The starting design is a 78-residue minibinder whose two helices lie against a reverse transcriptase Ty1/copia-type domain-containing protein from rosids. All structures and binding effects described here come from computation, and none is an experimental measurement.

Target sequence, possibly one domain of the full protein: MRDQGEPFSDPERYRRLVGKLIYLTITRPDLSYPVGVVSQFMQNPHVDHWNAVIRILRYIKGNPGHGLLYEDKGSTQIEGYCDADWAGSPIDRRSTTGYCVLLGGNLISWKSKKQSVVARSSAEAEYRSMSLTTCELVWIKQLLQELKFCGNESLKLYCDNQVAIHIASNPVFHERIKHIEIDCHFIREKLLTKELVTKFVNSNEQLGDIMTKSLRGPRIQFICSKLGAYDLYAPA

Starting binder: MKQKKLKKILEKGQDEWMDAYDKYWLKAVKGLDKLRKKGASREKYDKVLRDFVRKFGKSFDKNRKKMKKELAKVRKER

Predicted structure:
């Protein structure tokens, strides 16, 4: 979202409200991406940015107490969904990395982060996202093993870009080494040791979209139901 | 309460390994670009890639050990 339209008349109100929304993203993965977008304009907000904030508030009011509820589902499988929104930033055309990590079907980690370098293709953007998600999966598994909370099962990484999965699994020599080889080299080591397996997921079932895209209510509700996000104020 | 404290500890560790990844990734990018301008051998390219994994891996493990200590403190408090 860019600077568009008239400047918003009360920028301090914008900053206070967005600051509170940023705090909510700690327990609301569904807010991580849209709040991240509006937080980019805290110095010079415009009316369009304010309208986006209002849309977030309407969404929150429609889903009050929507948050994470952890259930014991009997599994200790660690799974990750990664996605990238290639050149989606309206400010600098940088891609956004989004991921969700589940333990036994419960969401335990998520992130929405702009990539540090502009990706030159959707495949490059996806490799960066796959590599970062792999790091998070390994990070979480190693910490949970110290706590005796999970076993030695392979980590699963879901991605909706078949080209990215193919290149990560089947490295091909190129006469010119591209920057993607850095990310691919890291992922490949984990695949070769079978610490990690990659899986294709259709875009319809890409849970990581909530971290990389502006979504409409029905889609958000679908993803939140798969992530185990429930009304925290429901009767006991 | 316990859940919020654990989440903050994990998020801090996540931020730290992400910063380290970006740091060593950018160093590897510069190394590959320099080698490409010189027409370097494949072996030198592979060394840059191996150095990235090794250096990031050391940083990653150091951060993990630090976070293990923080998590152990939370466990002892409850």
């Amino acid at each position: 979202m860019r600077d568009q339209g008239e400047p918003f008349s009360d920028p301090e109100r914008y900053r206070r409200l967005v600051g509170k929304l940023i705090y909510l993203t700690i327990t609301r993965p569904d807010l991580s991406y849209p709040v991240g977008v509006v937080s980019q304009f805290m110095q010079n907000p415009h009316v369009d940015h304010w309208n986006a904030v209002i849309r977030i508030l309407r969404y929150i009011k429609g889903n009050p107490g929507h948050g994470l509820l952890y259930e014991d589902k009997g599994s200790t499988q660690i799974e990750g969904y990664c996605d990238a929104d290639w050149a989606g930033s309206p400010i600098d055309r940088r891609s956004t990395t989004g991921y969700c990590v589940l333990l036994g079907g419960n969401l335990i980690s998520w992130k929405s982060k702009k990539q540090s370098v502009v990706a030159r293709s959707s495949a490059e953007a996806e490799y960066r996202s796959m590599s970062l998600t792999t790091c998070e999966l390994v990070w979480i598994k190693q910490l949970l093993q110290e706590l005796k909370f999970c076993g030695n099962e392979s980590l699963k990484l879901y991605c909706d870009n078949q080209v990215a999965i193919h290149i990560a699994s089947n490295p091909v020599f190129h006469e010119r080494i591209k920057h993607i080889e850095i990310d691919c080299h890291f992922i490949r080591e984990k695949l070769l040791t079978k610490e990690l397996v990659t899986k294709f997921v259709n875009s319809n079932e890409q849970l990581g979209d909530i971290m990389t895209k502006s979504l409409r209510g029905p889609r958000i509700q679908f993803i939140c139901s798969k992530l185990g996000a429930y009304d925290l104020y429901a009767p006991a | 309460m316990k859940q919020k404290k654990l989440k903050k500890i994990l998020e801090k560790g996540q931020d730290e390994w992400m910063d380290a990844y970006d740091k060593y990734w950018l160093k590897a990018v510069k190394g590959l670009d320099k080698l490409r301008k010189k027409g370097a051998s494949r072996e030198k390219y592979d060394k840059v890639l191996r150095d990235f994994v090794r250096k990031f891996g050391k940083s990653f493990d150091k951060n993990r050990k630090k976070m293990k200590k923080e998590l152990a403190k939370v466990r002892k408090e409850r």

The binder's first helix runs from the target's Ile26, across a strand carrying Lys111, to the region around Ile182. Along the way, binder Trp17, Tyr21 and Trp25 combine ring contacts with hydrogen bonds. The second helix sets Phe52, Phe56 and Phe60 against a largely nonpolar stretch that includes target Ile182, Phe186, Cys135 and Trp139. Each variant is built from the best design so far, called the baseline, and compared with it. Edits always refer to binder residues.

The first variant is Lys7Glu + Val29Leu. Lys7 lies against target Ile26 and Trp110 and hydrogen-bonds to the Ile26 backbone, while Val29 touches target His179. The result is a large predicted loss. Leu29 reaches further, adding target Lys178 and Ile182, but Glu7 makes no lasting contact. A carboxylate cannot donate the hydrogen bond that lysine supplied, which may contribute.

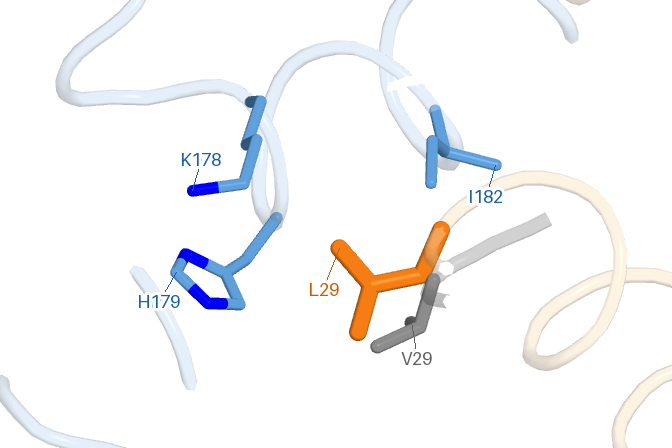
Val29Leu beside target Lys178, His179 and Ile182, with the old side chain gray, the new one orange and target residues blue. Each close-up shows one of several predicted models, with close polar atoms joined by dashes; the discussion ignores those that don't recur across predictions.

In Trp17Phe + Tyr21Asn, both side chains shrink. Both original rings contact target Leu132 and Cys135. Trp17 also meets target Trp139 and hydrogen-bonds to Glu136, and Tyr21 hydrogen-bonds to target Ser131 and Asp183. The variant comes out far behind in the prediction, with no reliable binding position. Phenylalanine lacks the indole NH and asparagine is much shorter than tyrosine, so either edit could be responsible.

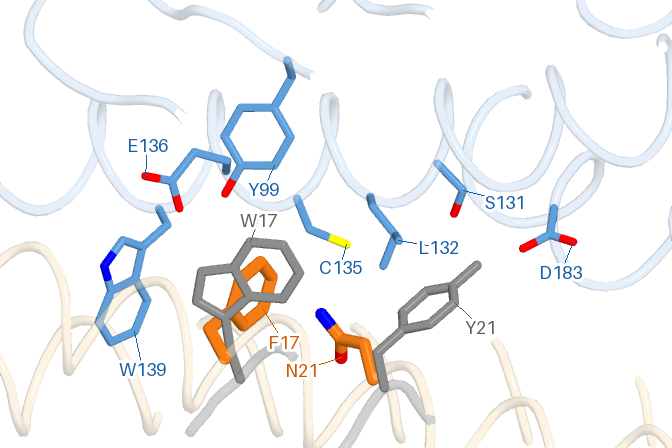
Trp17Phe + Tyr21Asn overlaid on the baseline, near target Ser131, Leu132, Glu136 and Asp183.

Leu32Arg + Phe56Tyr alters a leucine resting on target Ile182 and a ring resting on target Cys135 and Phe186. The pair is predicted to impair binding severely, and the binder's placement becomes uncertain. Both edits bring polar groups to nonpolar contacts, where they may shed water without finding a partner.

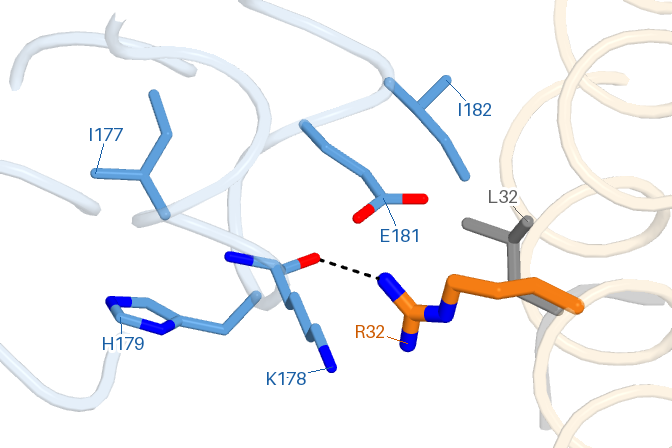
Leu32Arg near target Lys178, Glu181 and Ile182.

Next comes Trp25Phe + Phe52Met. Trp25 contacts target Val117, Arg128 and Ile182 and hydrogen-bonds to Asp183. Phe52 also leans on Ile182. Binding is predicted to weaken sharply, and no dependable complex emerges. Changing two rings around the same isoleucine may loosen the fit, although their separate effects are unknown.

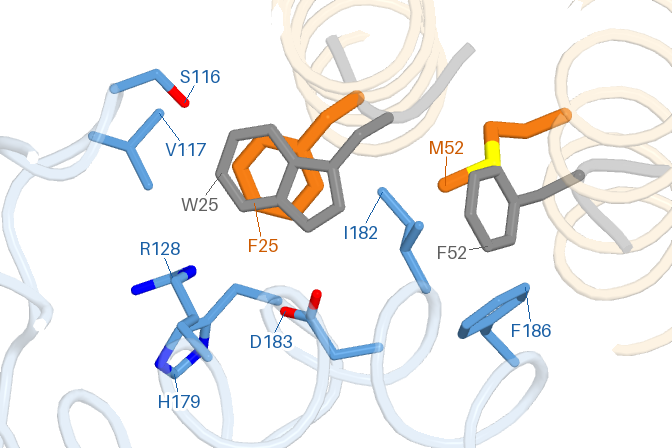
Trp25Phe + Phe52Met around target Arg128, Ile182 and Asp183.

Asp15Glu + Tyr21Phe lengthens the salt-bridge partner of target Lys111 and removes the hydroxyl that bonds to target Ser131 and Asp183. These modest chemical changes bring a large predicted loss and leave the binding position unresolved. Glu15 keeps its charge, whereas the side chain of Phe21 cannot make those hydrogen bonds. The missing hydroxyl is therefore the likelier cause, though it is not tested alone.

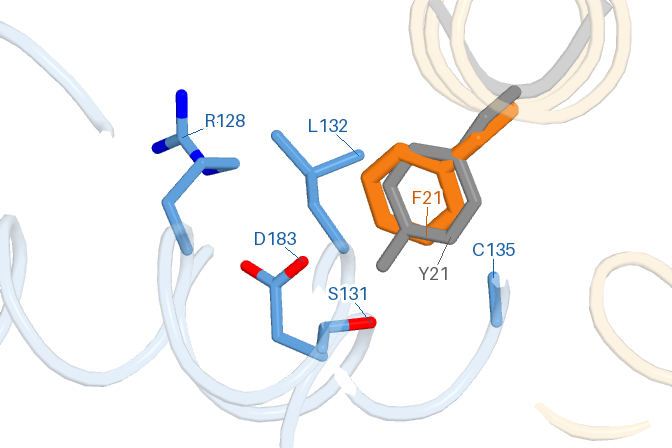
Tyr21Phe overlaid on the baseline, beside target Ser131, Leu132 and Asp183.

In Asp33Glu + Phe60Leu, Asp33 starts with a hydrogen bond to target His179, and Phe60 sits among target Cys135, Val138 and Trp139. The edits are predicted to diminish binding greatly. Glu33 only grazes His179, and Leu60 trades the ring's contacts for target Gln142. Some contacts of binder Lys7 and Gln14 also disappear. Leucine may fill this site too poorly to keep the binder seated as before.

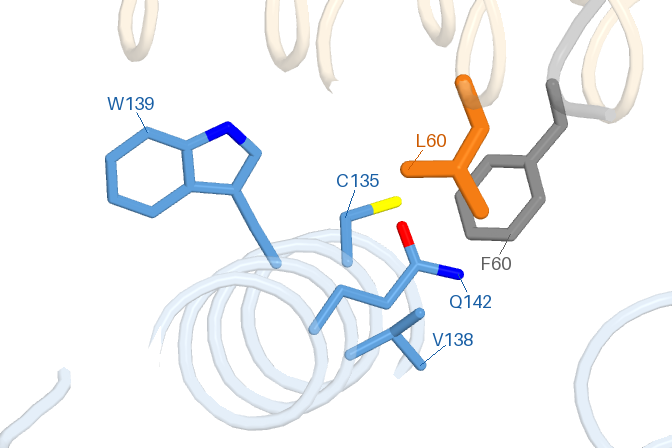
Phe60Leu among target Cys135, Val138, Trp139 and Gln142.

Trp25Phe + Asp61Lys revisits the tryptophan bonded to target Asp183 and reverses a charge that just brushes target Gln142. This variant comes out behind in the prediction. Phe25 retains the contacts with target Val117, Arg128 and Ile182 but loses the hydrogen bond, and Lys61 finds no stable partner. The smaller ring appears to fit, so the heavier loss with Trp25Phe + Phe52Met may owe much to Met52.

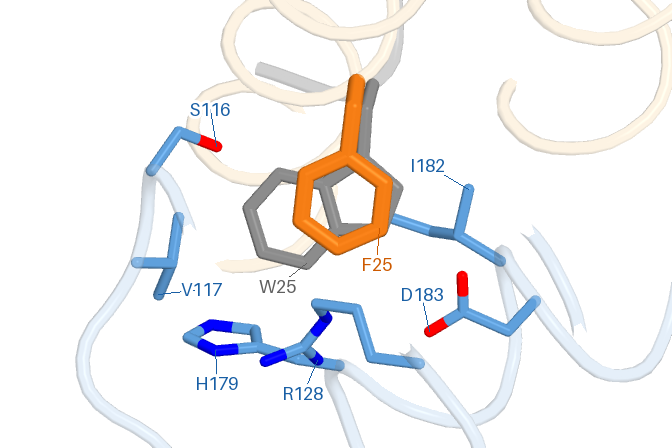
Trp25Phe beside target Val117, Arg128, Ile182 and Asp183.

Arg36Leu + Phe60Tyr replaces an arginine with no regular target contact and adds a hydroxyl to the ring beside target Cys135, Val138 and Trp139. The outcome is a predicted loss. Yet Leu36 now touches target Lys178, and Tyr60 keeps the ring contacts while hydrogen-bonding to the backbone of Cys135 and Trp139. The contacts do not explain the result, although burying a hydroxyl can cost more than its bonds repay.

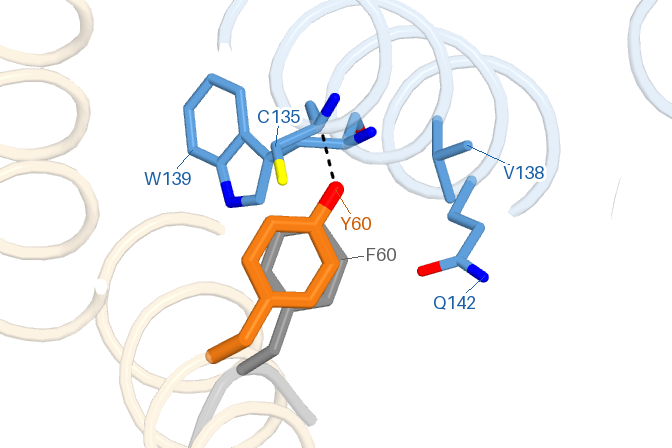
Phe60Tyr among target Cys135, Val138 and Trp139.

Tyr21Asn + Trp25Asp + Leu49Tyr + Lys68Tyr spans both helices. Tyr21 and Trp25 both bond to target Asp183, Leu49 contacts target Glu181, Ile182 and His185, and Lys68 forms a salt bridge with target Glu146. The set is predicted to impair binding heavily, with no trustworthy placement. Losing two central rings and putting an acid near Asp183 are plausible causes among several.

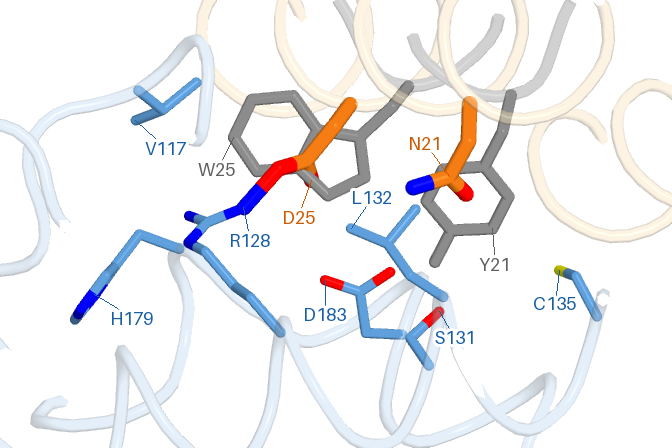
Trp25Asp + Tyr21Asn near target Arg128, Ser131 and Asp183.

Phe52Tyr + Phe60His changes the rings facing target Ile182 and the target's Cys135, Val138 and Trp139 patch. The variant falls far behind in the prediction, and its position on the target is unclear. Both replacements remain aromatic but are more polar, suggesting that a ring alone is not enough for at least one of these sites.

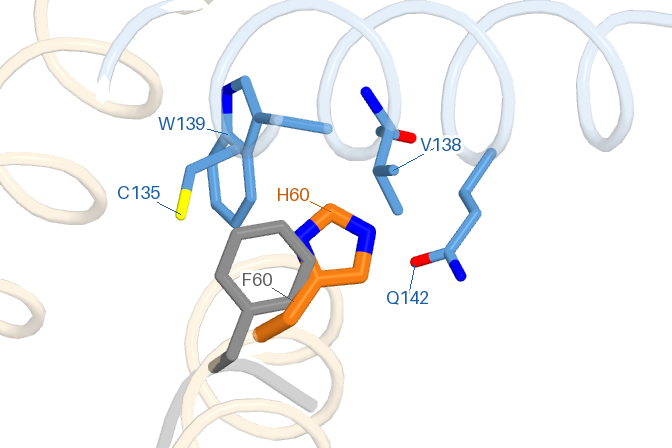
Phe60His overlaid on the baseline, near target Cys135, Val138 and Trp139.

In Gly13Ala + Gln14Met + Arg36Met + Phe52Trp, the best-connected original residue is Gln14, which hydrogen-bonds to target Tyr99, Ser109, Lys111 and Glu136. Gly13 skims target Trp139, Arg36 has no fixed partner, and Phe52 meets target Ile182. A large predicted loss follows, without a convincing complex. Methionine cannot reproduce the amide's hydrogen bonds, and the added bulk at 13 or 52 may also interfere.

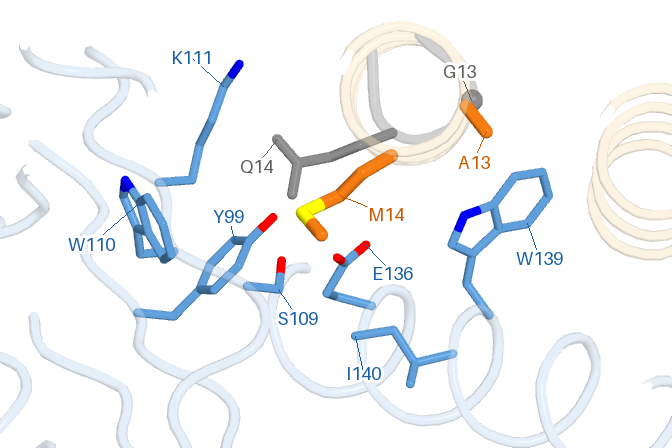
Gln14Met + Gly13Ala overlaid on the baseline, near target Tyr99, Ser109, Glu136 and Trp139.

Lys7Val + Gln14Asp + Met18Glu + Trp25Gly runs along the first helix. It affects Lys7 at target Ile26, the Gln14 network, Met18 against target Tyr99, Lys111 and Lys113, and Trp25 at target Ile182. Binding is predicted to weaken drastically, and the binder has no well-defined position. Asp14 could repel target Glu136, while glycine removes a side chain and tends to destabilize helices. No single edit can be blamed.

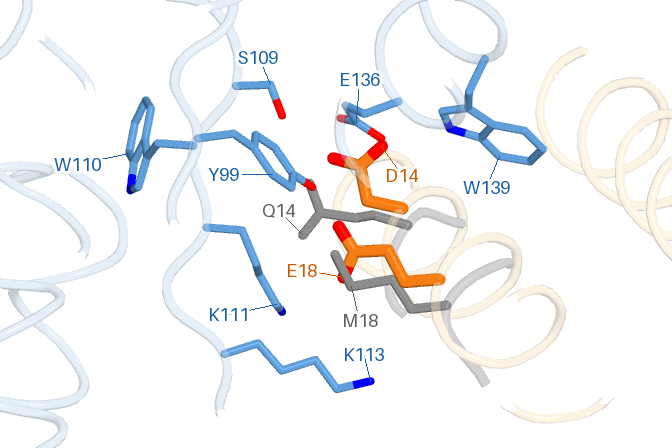
Gln14Asp + Met18Glu overlaid on the baseline, near target Tyr99, Lys111, Lys113 and Glu136.

Ala28Leu + Phe60Leu enlarges a small residue touching target Ile182 and again replaces the ring beside target Val138 and Trp139. The pair comes out far behind in the prediction, with its placement in doubt. Leu28 may crowd Ile182, but a second large loss involving Leu60 also points to the value of phenylalanine there.

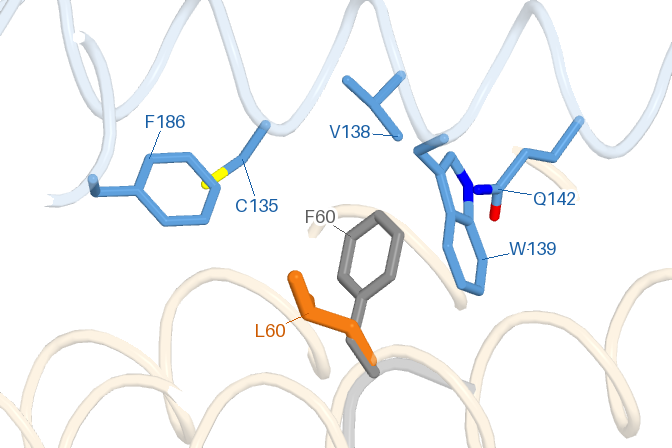
Phe60Leu overlaid on the baseline, near target Cys135, Val138 and Trp139.

Arg36Glu + Arg64Leu removes two positive charges. Arg36 has no consistent target contact, while Arg64 lies along target Trp139, Gln142 and Leu143 and hydrogen-bonds to Gln142. Predicted binding is essentially unchanged, so the starting design remains the baseline. Glu36 forms a salt bridge with target Lys178, and Leu64 still touches Trp139 and Gln142 without the hydrogen bond. Either both positions are tolerant or the effects cancel.

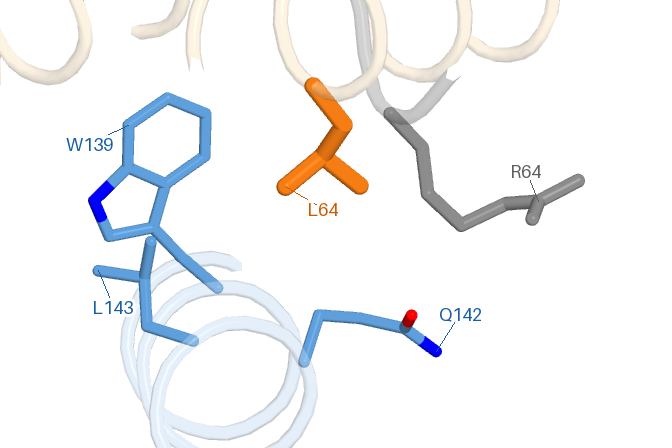
Arg64Leu beside target Trp139, Gln142 and Leu143.

Lys7Arg + Glu11Gln changes the lysine at target Ile26 and Trp110, along with a glutamate at the fringe of Ile26. The pair is predicted to strengthen binding and becomes the baseline. Arg7 keeps both side-chain contacts and, in place of the bond to Ile26, hydrogen-bonds to target Tyr70 and the Ile108 backbone. Gln11 stays marginal. Arginine's longer reach and extra donors offer a plausible explanation, but removing the charge at 11 may also help.

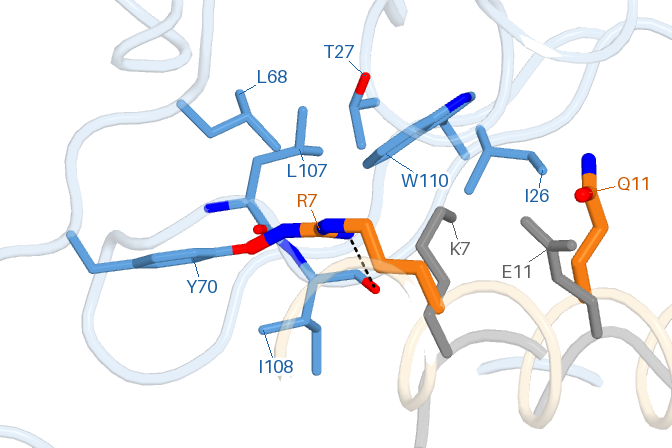
Lys7Arg + Glu11Gln near target Ile26, Tyr70, Ile108 and Trp110.

On this baseline, Tyr21Val + Trp25Lys replaces both rings that bond to target Asp183, which also cover target Leu132 and Ile182, respectively. The predicted loss is large, and no reliable arrangement is found. Lysine could in principle pair with Asp183, but neither new side chain offers a ring's broad surface.

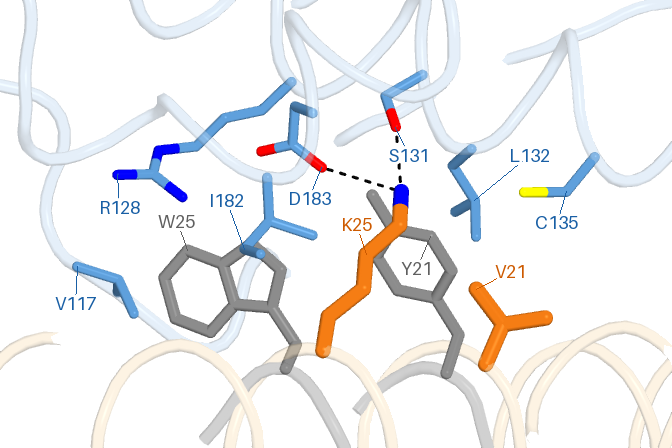
Trp25Lys + Tyr21Val near target Leu132, Ile182 and Asp183.

In Trp17Arg + Val29Gln, Trp17 starts against target Leu132, Cys135 and Trp139, with a hydrogen bond to Glu136. Val29 touches target His179 and Ile182. The variant comes out ahead in the prediction, and both edits join the baseline. Arg17 forms a salt bridge with Glu136 and still lies against Trp139, while Gln29 retains Ile182. Elsewhere, binder Met18 reaches target Leu132 and binder Asp19 pairs with target Lys113. Arginine probably suits a site with an acid beside an aromatic ring, although its effect cannot be separated from that of Gln29.

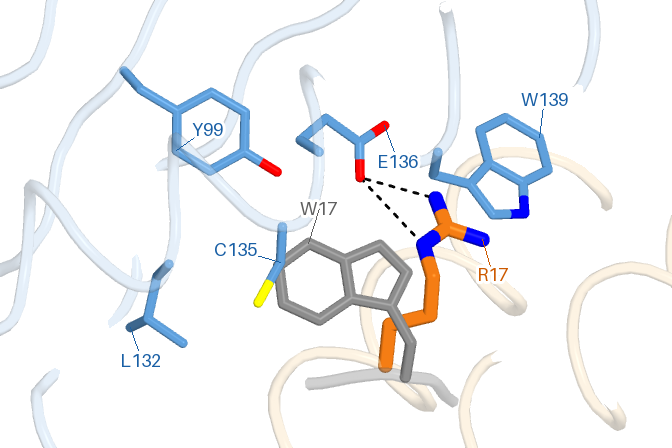
Trp17Arg beside target Glu136 and Trp139.

Trp25Phe + Arg36Tyr + Val53Ser + Arg64Phe is built on that design. Trp25 still bonds to target Asp183, and Arg36 now touches target Lys178 and pairs with Glu181. Val53 lightly meets target His185 and Glu189. Arg64 contacts target Trp139 and Gln142 and forms a salt bridge with Glu146. Together the edits are predicted to boost binding, and all are kept.

Phe25 rests against target Arg128, Ile182 and Asp183 without a hydrogen bond. Tyr36 keeps Lys178 and hydrogen-bonds to Glu181, Ser53 hydrogen-bonds to His185 and Glu189, and Phe64 spreads over Trp139, Gln142, Leu143 and Glu146. A hydroxyl among polar neighbors and a broad ring beside Trp139 may underlie the gain. Since Trp25Phe also appeared in two losing variants, it may simply be tolerated here.

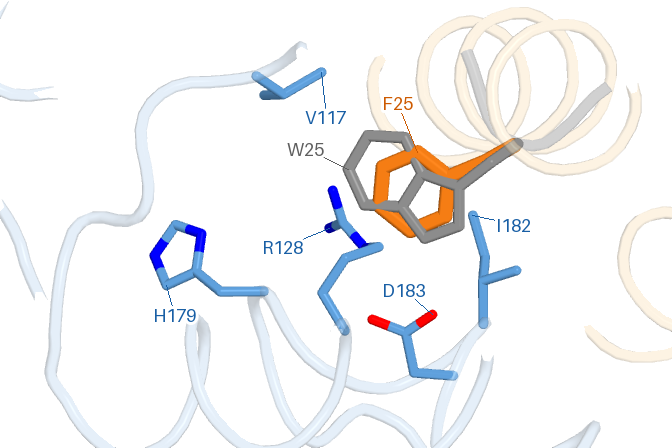
Trp25Phe near target Arg128, Ile182 and Asp183.

This variant is the best overall, with a confidently modelled interface and a large predicted gain over the start. It carries Lys7Arg + Glu11Gln + Trp17Arg + Trp25Phe + Val29Gln + Arg36Tyr + Val53Ser + Arg64Phe.

Final binder: MKQKKLRKILQKGQDERMDAYDKYFLKAQKGLDKLYKKGASREKYDKVLRDFSRKFGKSFDKNFKKMKKELAKVRKER

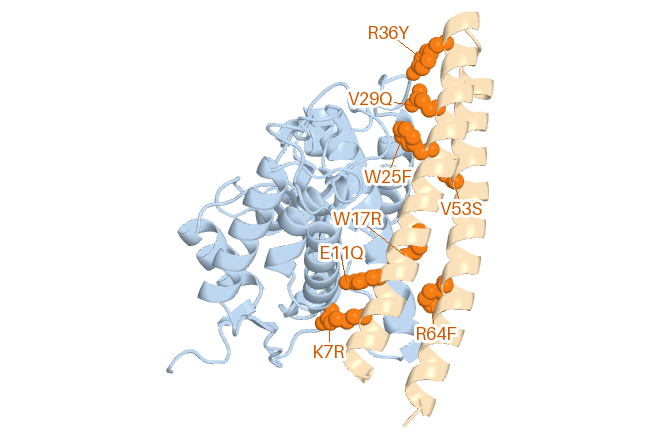
The final complex, with the target pale blue, the binder pale orange and side chains that differ from the start as orange spheres.

For this target, the predictions favor nonpolar cover over Ile182, Phe186, Cys135 and Trp139, supplied by binder Phe52, Phe56 and Phe60, with Ala28, Leu32 and an aromatic ring at 25 around Ile182. They also favor keeping binder Tyr21, whose hydroxyl meets target Ser131 and Asp183, and binder Gln14, whose amide reaches target Tyr99 and Ser109. Every variant that replaced Gln14, Tyr21, Phe52 or Phe60 lost ground, though always with other edits present.

Around that core, the favored binder residues are arginine at 7 near target Ile26 and Trp110, arginine at 17 facing target Glu136, and acids at 15 and 19 facing target Lys111 and Lys113. Hydroxyls at 36 and 53 appear to suit target Glu181, His185 and Glu189, and phenylalanine at 64 extends the cover over target Trp139 and Leu143. The predictions argue against an acid at binder position 7, nonaromatic residues at 21 and 25, and smaller or more polar replacements for the phenylalanines at 52, 56 and 60, even when these add hydrogen bonds.